# Shaping a nanobody against a bacterial metalloprotease

The starting design is a 118-residue nanobody that sits against loops and neighbouring strands of a metalloprotease from Actinacidiphila bryophytorum. The target sequence may represent just one domain of that protein.

Target: MRIEVTRSGGLAGLTRHAVLDTADHPDAGHLHALAEAALAPSGANRPPYPDGYSYTITTGTATVHCADGDLTPPQRDLIARVLAEGA

Starting design: QVQLQESGGGLVQPGGSLRLSCIASGRTDSLTEVGWFRQVPGKERTFVSGIELSTGDTYYVNSVKGRFTISRDRAKNTVYLQMNSLKPEDTAVYYCAAQSLGKSGFYWGQGTQVTVSS

Predicted complex (target, then binder):
């Protein structure tokens, strides 16, 4: 599974992309569970806060948009993993 | 929950150098970017330089490229701004700023004055 995160806004106003491929990943099971939870339906999102990050999480054909101040715990954890480990 | 403390400002002649330091303390584990802004009296703060903590990638406003270098010492939770070939237009209060994943707004230091004058 390819998990793609795009982060935009923030301190430098830059867009960053990362992709984490879970094929042969030692933590693949956990990453798949995070991805399922992160893409699950949530309550209404607020508009992005000024100076905060905005995110797009994409797996296969599924995409969610979320922002600082409104991240679910699985969204925060998945974003952090993909930005730290992805290429 | 994060405190930033700047140091290293002062008075220098044109062409001189200064090194600014920003020490981060508190809950620093979720910091994503750290950088420097500067402010001239009567104007808003403007971006100078930043570093992405996860990759080490650095960013600069065009007017300082080639003269300023941002770096960090991970063990000391410190970010540096080496300022070379200083010009009078670099005169400003320099603020350290930091951002965390999942939090809106920036953490700010109290600022350090840099004055470039003969």
């Amino acid at each position: 599974m390819r998990i793609e995160v795009t982060r935009s806004g923030g301190l430098a106003g830059l867009t960053r992309h990362a992709v984490l491929d879970t094929a042969d990943h030692p933590d693949a099971g956990h990453l798949h569970a995070l991805a399922e939870a992160a893409l699950a339906p949530s309550g209404a999102n607020r508009p992005p806060y000024p100076d905060g990050y905005s995110y797009t999480i994409t797996t296969g054909t599924a995409t969610v948009h979320c922002a600082d101040g409104d991240l679910t715990p699985p969204q925060r954890d998945l974003i952090a993993r993909v930005l730290a480990e992805g290429a | 929950q994060v405190q930033l403390q700047e140091s290293g400002g002062g008075l220098v002649q044109p062409g001189g150098s200064l090194r600014l330091s920003c020490i981060a303390s508190g809950r620093t584990d979720s910091l994503t970017e750290v950088g420097w802004f500067r402010q001239v009296p009567g104007k808003e703060r403007t971006f100078v330089s930043g570093i992405e903590l996860s990759t080490g990638d650095t960013y600069y406003v065009n007017s300082v490229k080639g003269r300023f270098t941002i770096s960090r010492d991970r063990a000391k939770n410190t970010v540096y701004l080496q300022m070379n070939s200083l010009k009078p237009e670099d005169t400003a209060v320099y603020y350290c700023a930091a951002q965390s994943l999942g939090k809106s707004g920036f953490y700010w230091g109290q600022g350090t004055q840099v004055t470039v004058s003969s």

All structures and binding outcomes here are computed, and none has been checked by experiment. Residues are numbered sequentially along each chain, not by an antibody scheme.

In the starting model, the binder's E33, F37, F47 and F106 gather around L11 on a target loop, while its T32, E33 and Q99 meet target Y53. In CDR2, E52 forms a salt bridge with target R7, and Y59 rests on target L14. In CDR3, L101 lies against target Y55, the G102 backbone hydrogen-bonds to target D68, and S104 touches target Y49.

Each candidate makes changes to the current lead, the best binder up to that point.

## Around target L11 and Y53

Problem: Does F106R weaken predicted binding to the target?

Solution: No, it strengthens it. The binder's F106 lies against target G10, L11 and D51. Arginine stays against L11 and D51 and hydrogen-bonds to the G10 backbone, plausibly because it combines a long nonpolar stem with a polar tip. Binder E33 also replaces Q99 in bonding to the target L11 backbone. This candidate becomes the current lead.

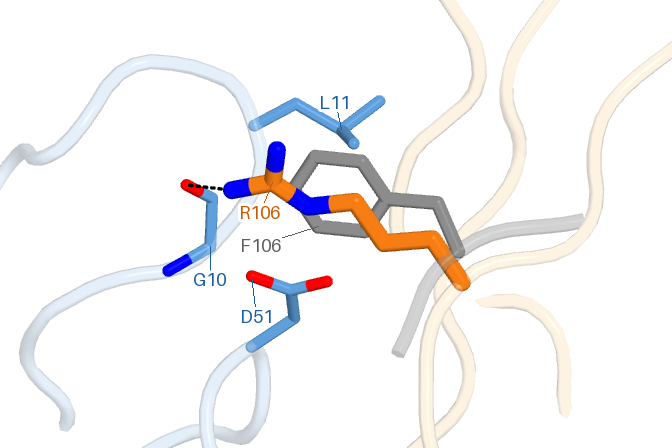
F106R beside target G10, L11 and D51, with the old side chain gray, the new one orange and target residues blue. Only one of the repeated predictions is pictured each time, with dashes for its possible hydrogen bonds; the text goes by what most predictions agree on, which may be fewer bonds.

Problem: True or false: E33Y is predicted to make the nanobody a weaker binder.

Solution: True, far weaker. The binder's E33, in CDR1, hydrogen-bonds to target Y53 and the L11 backbone and packs against both residues. A bulky ring probably cannot reproduce that arrangement, although the candidate has no reliable pose to inspect. The lead keeps E33.

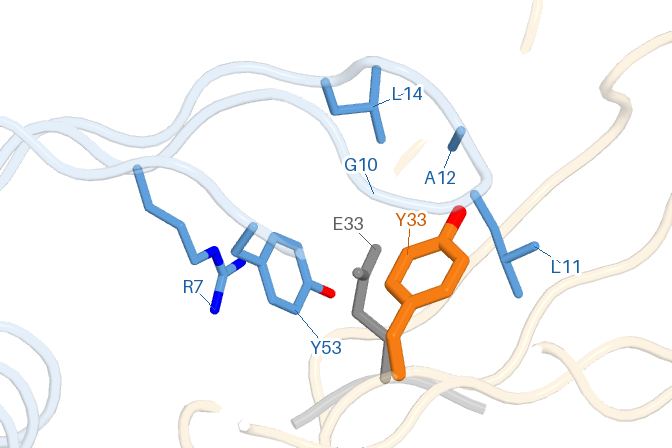
E33Y near target L11, A12 and Y53.

Problem: How would you describe the predicted impact of R106T on binding?

Solution: Negative, most likely. Threonine loses the arginine's hydrogen bond to target G10 and only grazes L11 and D51. It seems too short to reach these target loops from CDR3, and R106 stays.

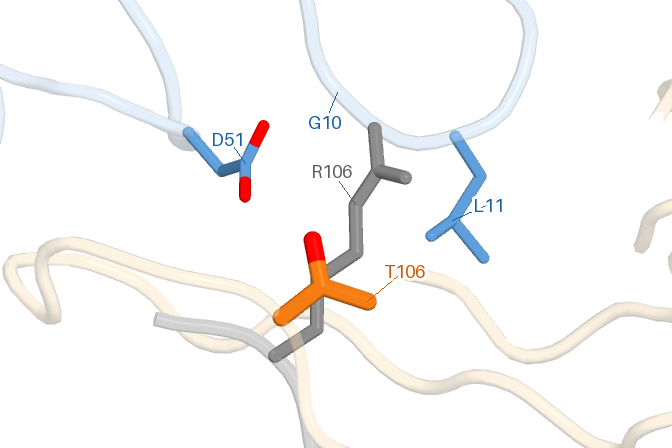
R106T beside target G10, L11 and D51.

Problem: In brief, what is the expected effect of T32S+E52I+A98S+Q99K?

Solution: It is expected to diminish binding greatly. In the current lead, T32 hydrogen-bonds to target Y53, E52 pairs with target R7 and R16, and A98 skims target L11. Binder Q99 touches target L11 and Y53 and bonds to the D51 backbone. Losing the salt bridges could be costly, but with no trustworthy pose the blame cannot be assigned. None of the changes is kept.

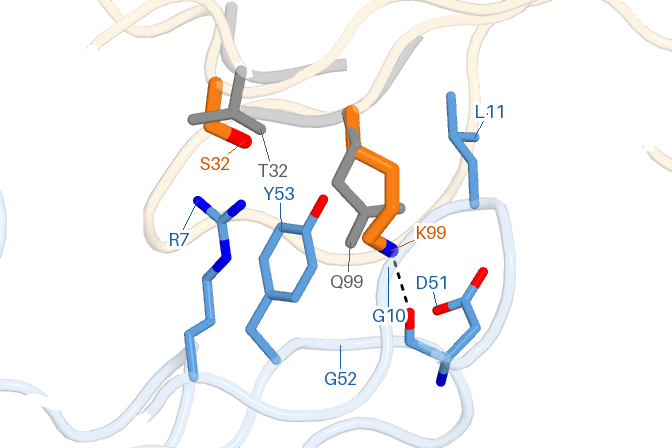
Q99K and T32S near target R7, L11, D51 and Y53.

## Charged patches and the loops between them

Problem: Is any binding penalty predicted for K103E?

Solution: None to speak of, and no bonus either. Lysine and glutamate at this CDR3 position both make only glancing contact with target Y49 and D68, which may be why reversing the charge matters so little. The lead is unchanged.

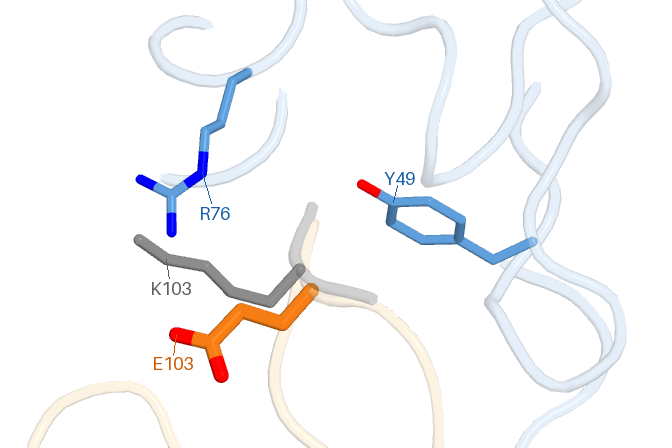
K103E with target Y49 and R76.

Problem: Does E33D weaken predicted binding?

Solution: Yes, severely, and no dependable pose emerges. Aspartate keeps the charge but is one methylene shorter. The binder therefore seems to need glutamate's reach to bond with target Y53 and the L11 backbone. E33 remains.

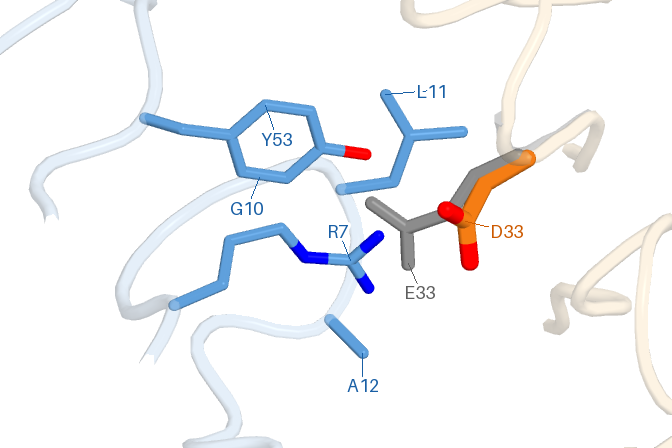
E33D, laid onto the earlier design's pose, near target L11 and Y53.

Problem: True or false: E52R+S100M makes the nanobody a weaker binder in the model.

Solution: True, much weaker. The binder's E52 forms salt bridges with target R7 and R16, whereas its S100 hardly meets target Y53 and D68. Placing an arginine opposite arginines suggests repulsion, but the changes come together and the resulting pose is uncertain. Both are dropped.

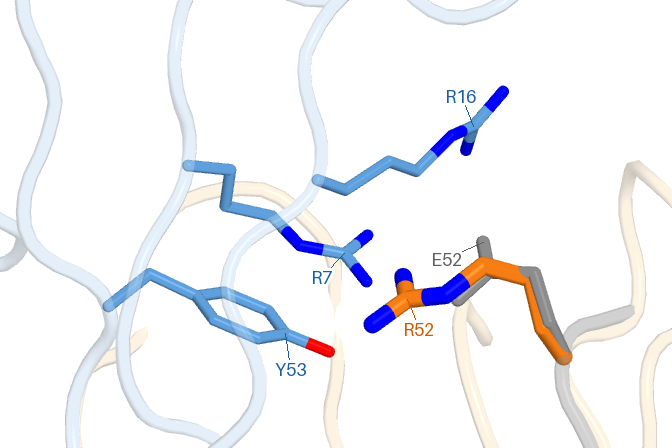
E52R, laid onto the earlier design's pose, near target R7, R16 and Y53.

Problem: How would you describe the computed impact of A98G+S100M+L101T+R106K?

Solution: Most likely negative. The lead's L101 rests on R76, I79 and A80 of a target helix, and threonine gives up that packing. Binder K106 still touches target L11 but lacks the bond to G10, while binder positions 98 and 100 remain marginal. Either loss could contribute, and the lead stands.

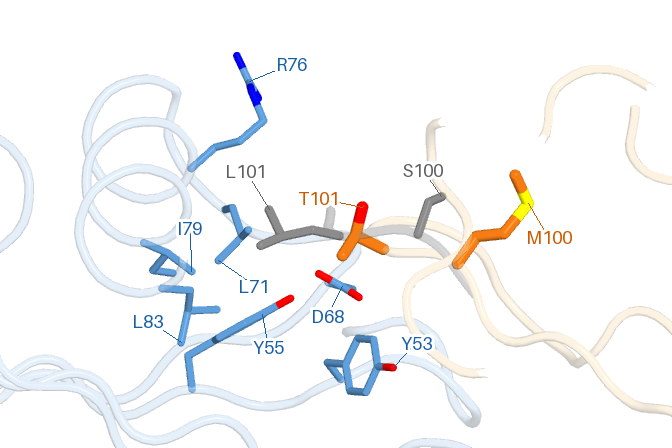
L101T and S100M near target Y53, Y55, D68, R76 and I79.

Problem: Briefly, what effect is expected from T32I+G35K+S104M+G105T?

Solution: Binding is expected to fall sharply, and the binder cannot be placed with confidence. Isoleucine lacks the hydroxyl of T32, which hydrogen-bonds to target Y53, and lysine may not fit where G35 just brushes target L11. The other changes enlarge binder residues near target Y49. No single cause is isolated, and nothing carries forward.

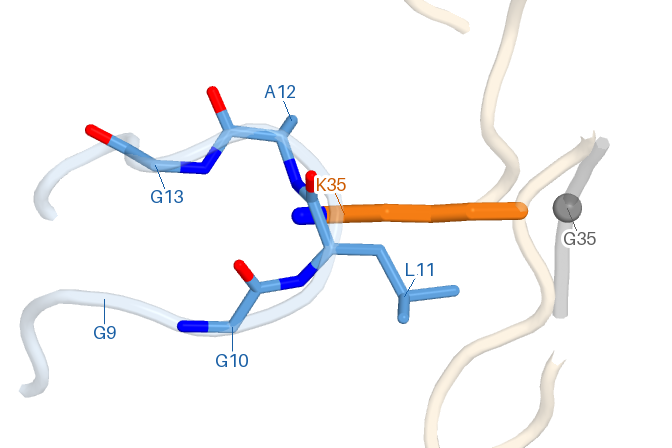
G35K, laid onto the earlier design's pose, beside target G9 through G13.

Problem: Is there any predicted binding penalty from Q99Y?

Solution: Yes, there is a penalty. Tyrosine still packs against target L11 and Y53, but it bonds to the target backbone at G10 instead of D51. Binder R106 meanwhile loses its hold on target G10 and L11, suggesting that the ring displaces a useful neighbour. The lead keeps Q99.

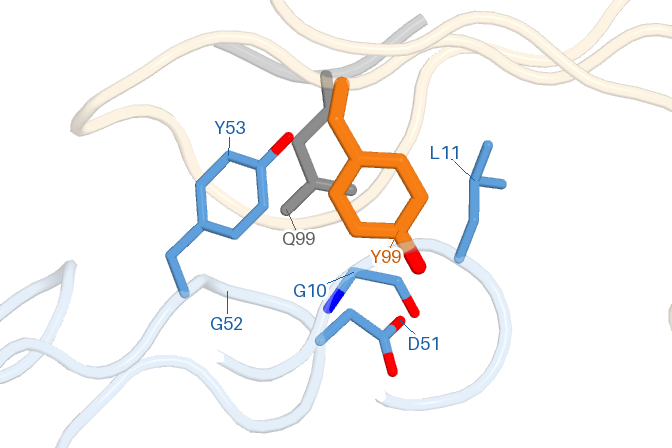
Q99Y among target G10, L11, D51 and Y53.

Problem: Does E52R+Y59I weaken modelled binding?

Solution: Yes, by a wide margin, leaving no credible pose. The changes remove the acid facing target R7 and R16 and the ring lying on target A12 and L14. The repeated setback with E52R fits charge repulsion, though that change is not tested alone. Neither change is kept.

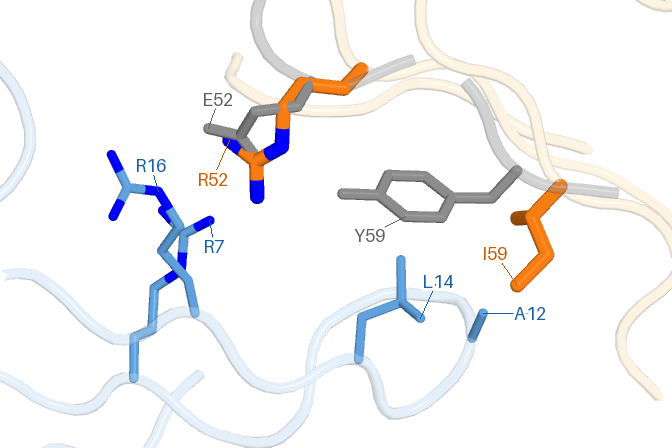
E52R+Y59I near target R7, A12, L14 and R16.

## The target helix and adjoining loops

Problem: True or false: G102F+K103V weakens predicted binding.

Solution: False, it strengthens it. Binder F102 keeps the glycine's backbone hydrogen bond to target D68 and adds a ring against target Y55, L71, R76, I79 and A80. Binder L101 gains contact with target Y53 and L83, while V103 stays peripheral. Covering this largely nonpolar patch probably outweighs the lost salt bridge from binder E52 to target R16, although F102 is not tested separately. This candidate becomes the current lead.

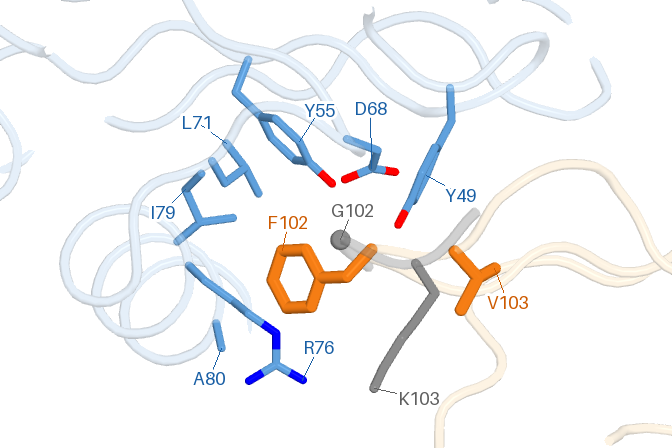
G102F+K103V near target Y55, D68, L71, R76, I79 and A80.

Problem: How would you describe the predicted impact of E33L?

Solution: Strongly negative, most likely. Leucine touches target L14 instead of L11 and Y53, and its side chain cannot make glutamate's hydrogen bonds. Binder R106 also loses its bond to target G10. Together with the tyrosine and aspartate results, this suggests that both polarity and length matter. E33 stays.

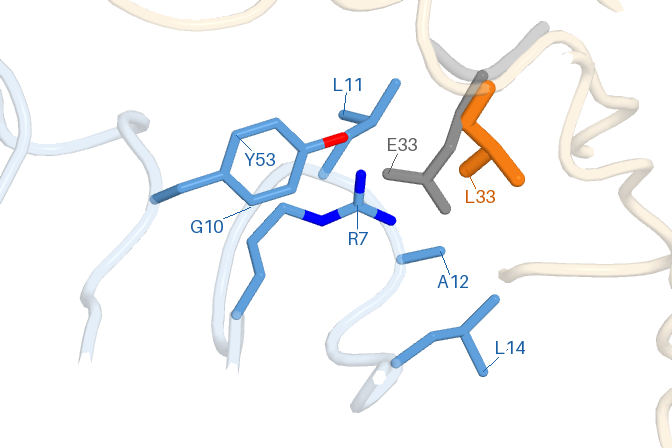
E33L near target L11, L14 and Y53.

Problem: In short, what is the expected effect of T32Q+E33V+Y59F+F102Q?

Solution: It is expected to diminish binding greatly. Binder V33 touches target L11 without the glutamate's hydrogen bonds, and Q102 gives up the ring's packing on the target helix. Binder Q32 bonds to target R7 and Y55 in place of Y53, while F59 still covers target L14. The losses at binder positions 33 and 102 are plausible causes, but cannot be separated. The lead is retained.

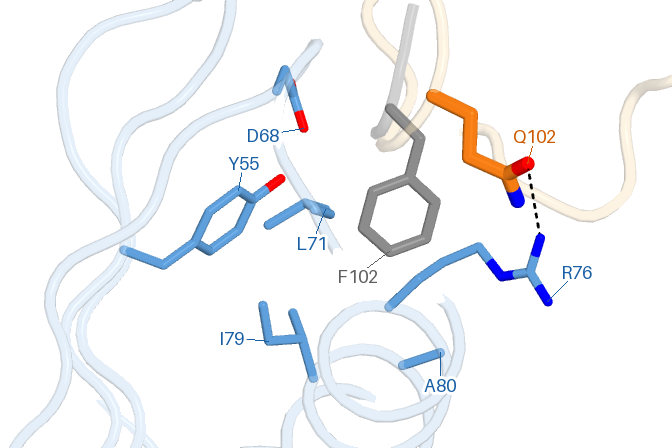
F102Q near target Y55, D68, R76 and I79.

## CDR3 against target G10, D51 and D68

Problem: Is any binding penalty predicted for R106F?

Solution: None; it is a bonus. The restored phenylalanine lies on target L11 and D51, without the arginine's bond to G10. Binder Q99 gains hydrogen bonds to target Y53 and the L11 backbone, while binder E33 loses its hold on L11. The contacts do not clearly explain why the earlier preference reverses, though the changes at binder positions 102 and 103 may alter how CDR3 sits. This candidate becomes the current lead.

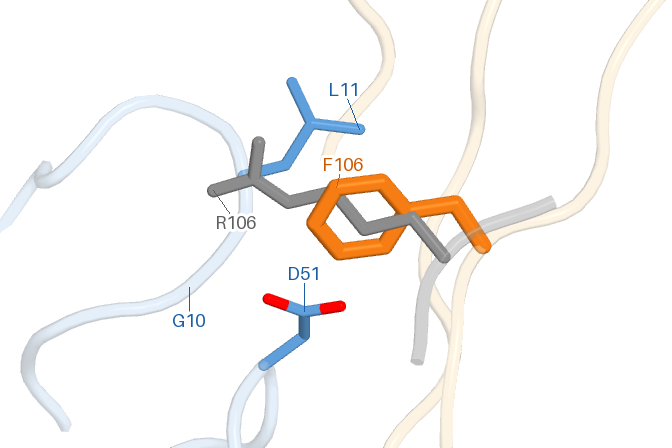
R106F beside target G10, L11 and D51.

Problem: Does Q99K weaken predicted binding?

Solution: Yes, it does. The binder's glutamine hydrogen-bonds to target Y53 and the backbones of L11 and D51. Lysine, in this model, simply lies against target G52 and Y53, with no salt bridge that might repay those losses. The lead is unchanged.

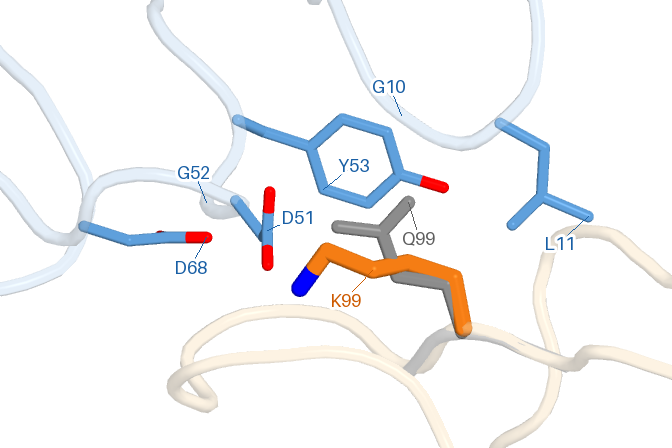
Q99K among target L11, D51, G52, Y53 and D68.

Problem: True or false: V34M+S54L+Q99K+G105H is predicted to make the nanobody a weaker binder.

Solution: False, it is predicted to bind more strongly. Binder K99 again lacks the glutamine's hydrogen bonds, but now forms a salt bridge with target D68 and packs against L11, G52 and Y53. Binder E33 regains its bond to the target L11 backbone. M34, L54 and H105 only brush the target, and S54L removes a hydrogen bond to target R16. The accompanying changes may help lysine settle differently, but the gain belongs to the combination, which is carried forward whole.

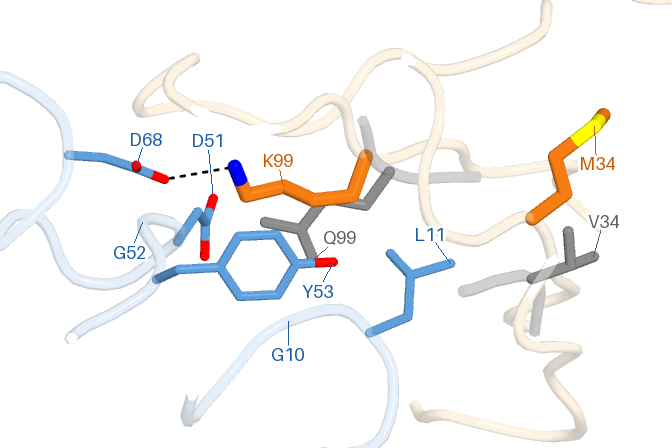
Q99K and V34M near target L11, G52, Y53 and D68.

## The whole interface

The best design is this last candidate, which differs from the start by V34M+S54L+Q99K+G102F+K103V+G105H. It is predicted to bind far better than the starting design, with a confidently modelled interface.

Final design: QVQLQESGGGLVQPGGSLRLSCIASGRTDSLTEMGWFRQVPGKERTFVSGIELLTGDTYYVNSVKGRFTISRDRAKNTVYLQMNSLKPEDTAVYYCAAKSLFVSHFYWGQGTQVTVSS

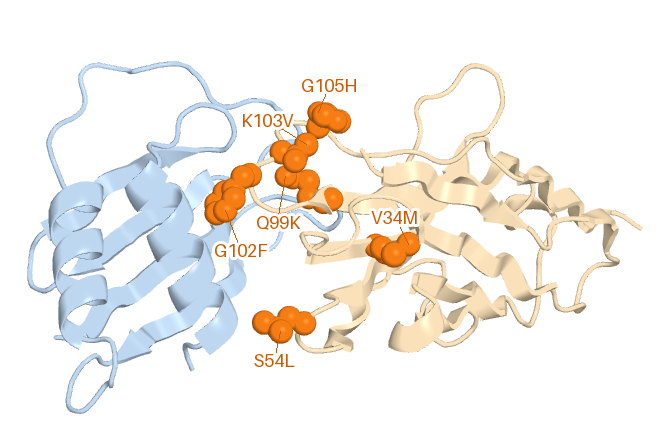
The whole final complex, with the target pale blue, the binder pale orange and side chains that differ from the start as orange spheres.

The predictions favor a binder that surrounds target L11 and holds target Y53. The binder's F37, F47 and F106 supply aromatic packing around the leucine, while its T32 and E33 hydrogen-bond to the tyrosine. Glutamate at 33 is the clearest requirement, since shorter, aromatic and aliphatic replacements all fare far worse.

On either side, the predictions favor an acid at binder position 52 facing target R7, and large nonpolar side chains at 101 and 102 against target Y55 and the helix, though this evidence comes from combined changes. Binder position 106 suits phenylalanine or arginine, depending on the rest of CDR3. Position 99 suits glutamine, or lysine in a setting where it reaches target D68, and position 103 tolerates variety.

The predictions argue against replacing the binder's E33, shortening 106 to threonine or putting tyrosine at 99. More tentatively, they also disfavor a positive charge at 52 and a bulky side chain at 35.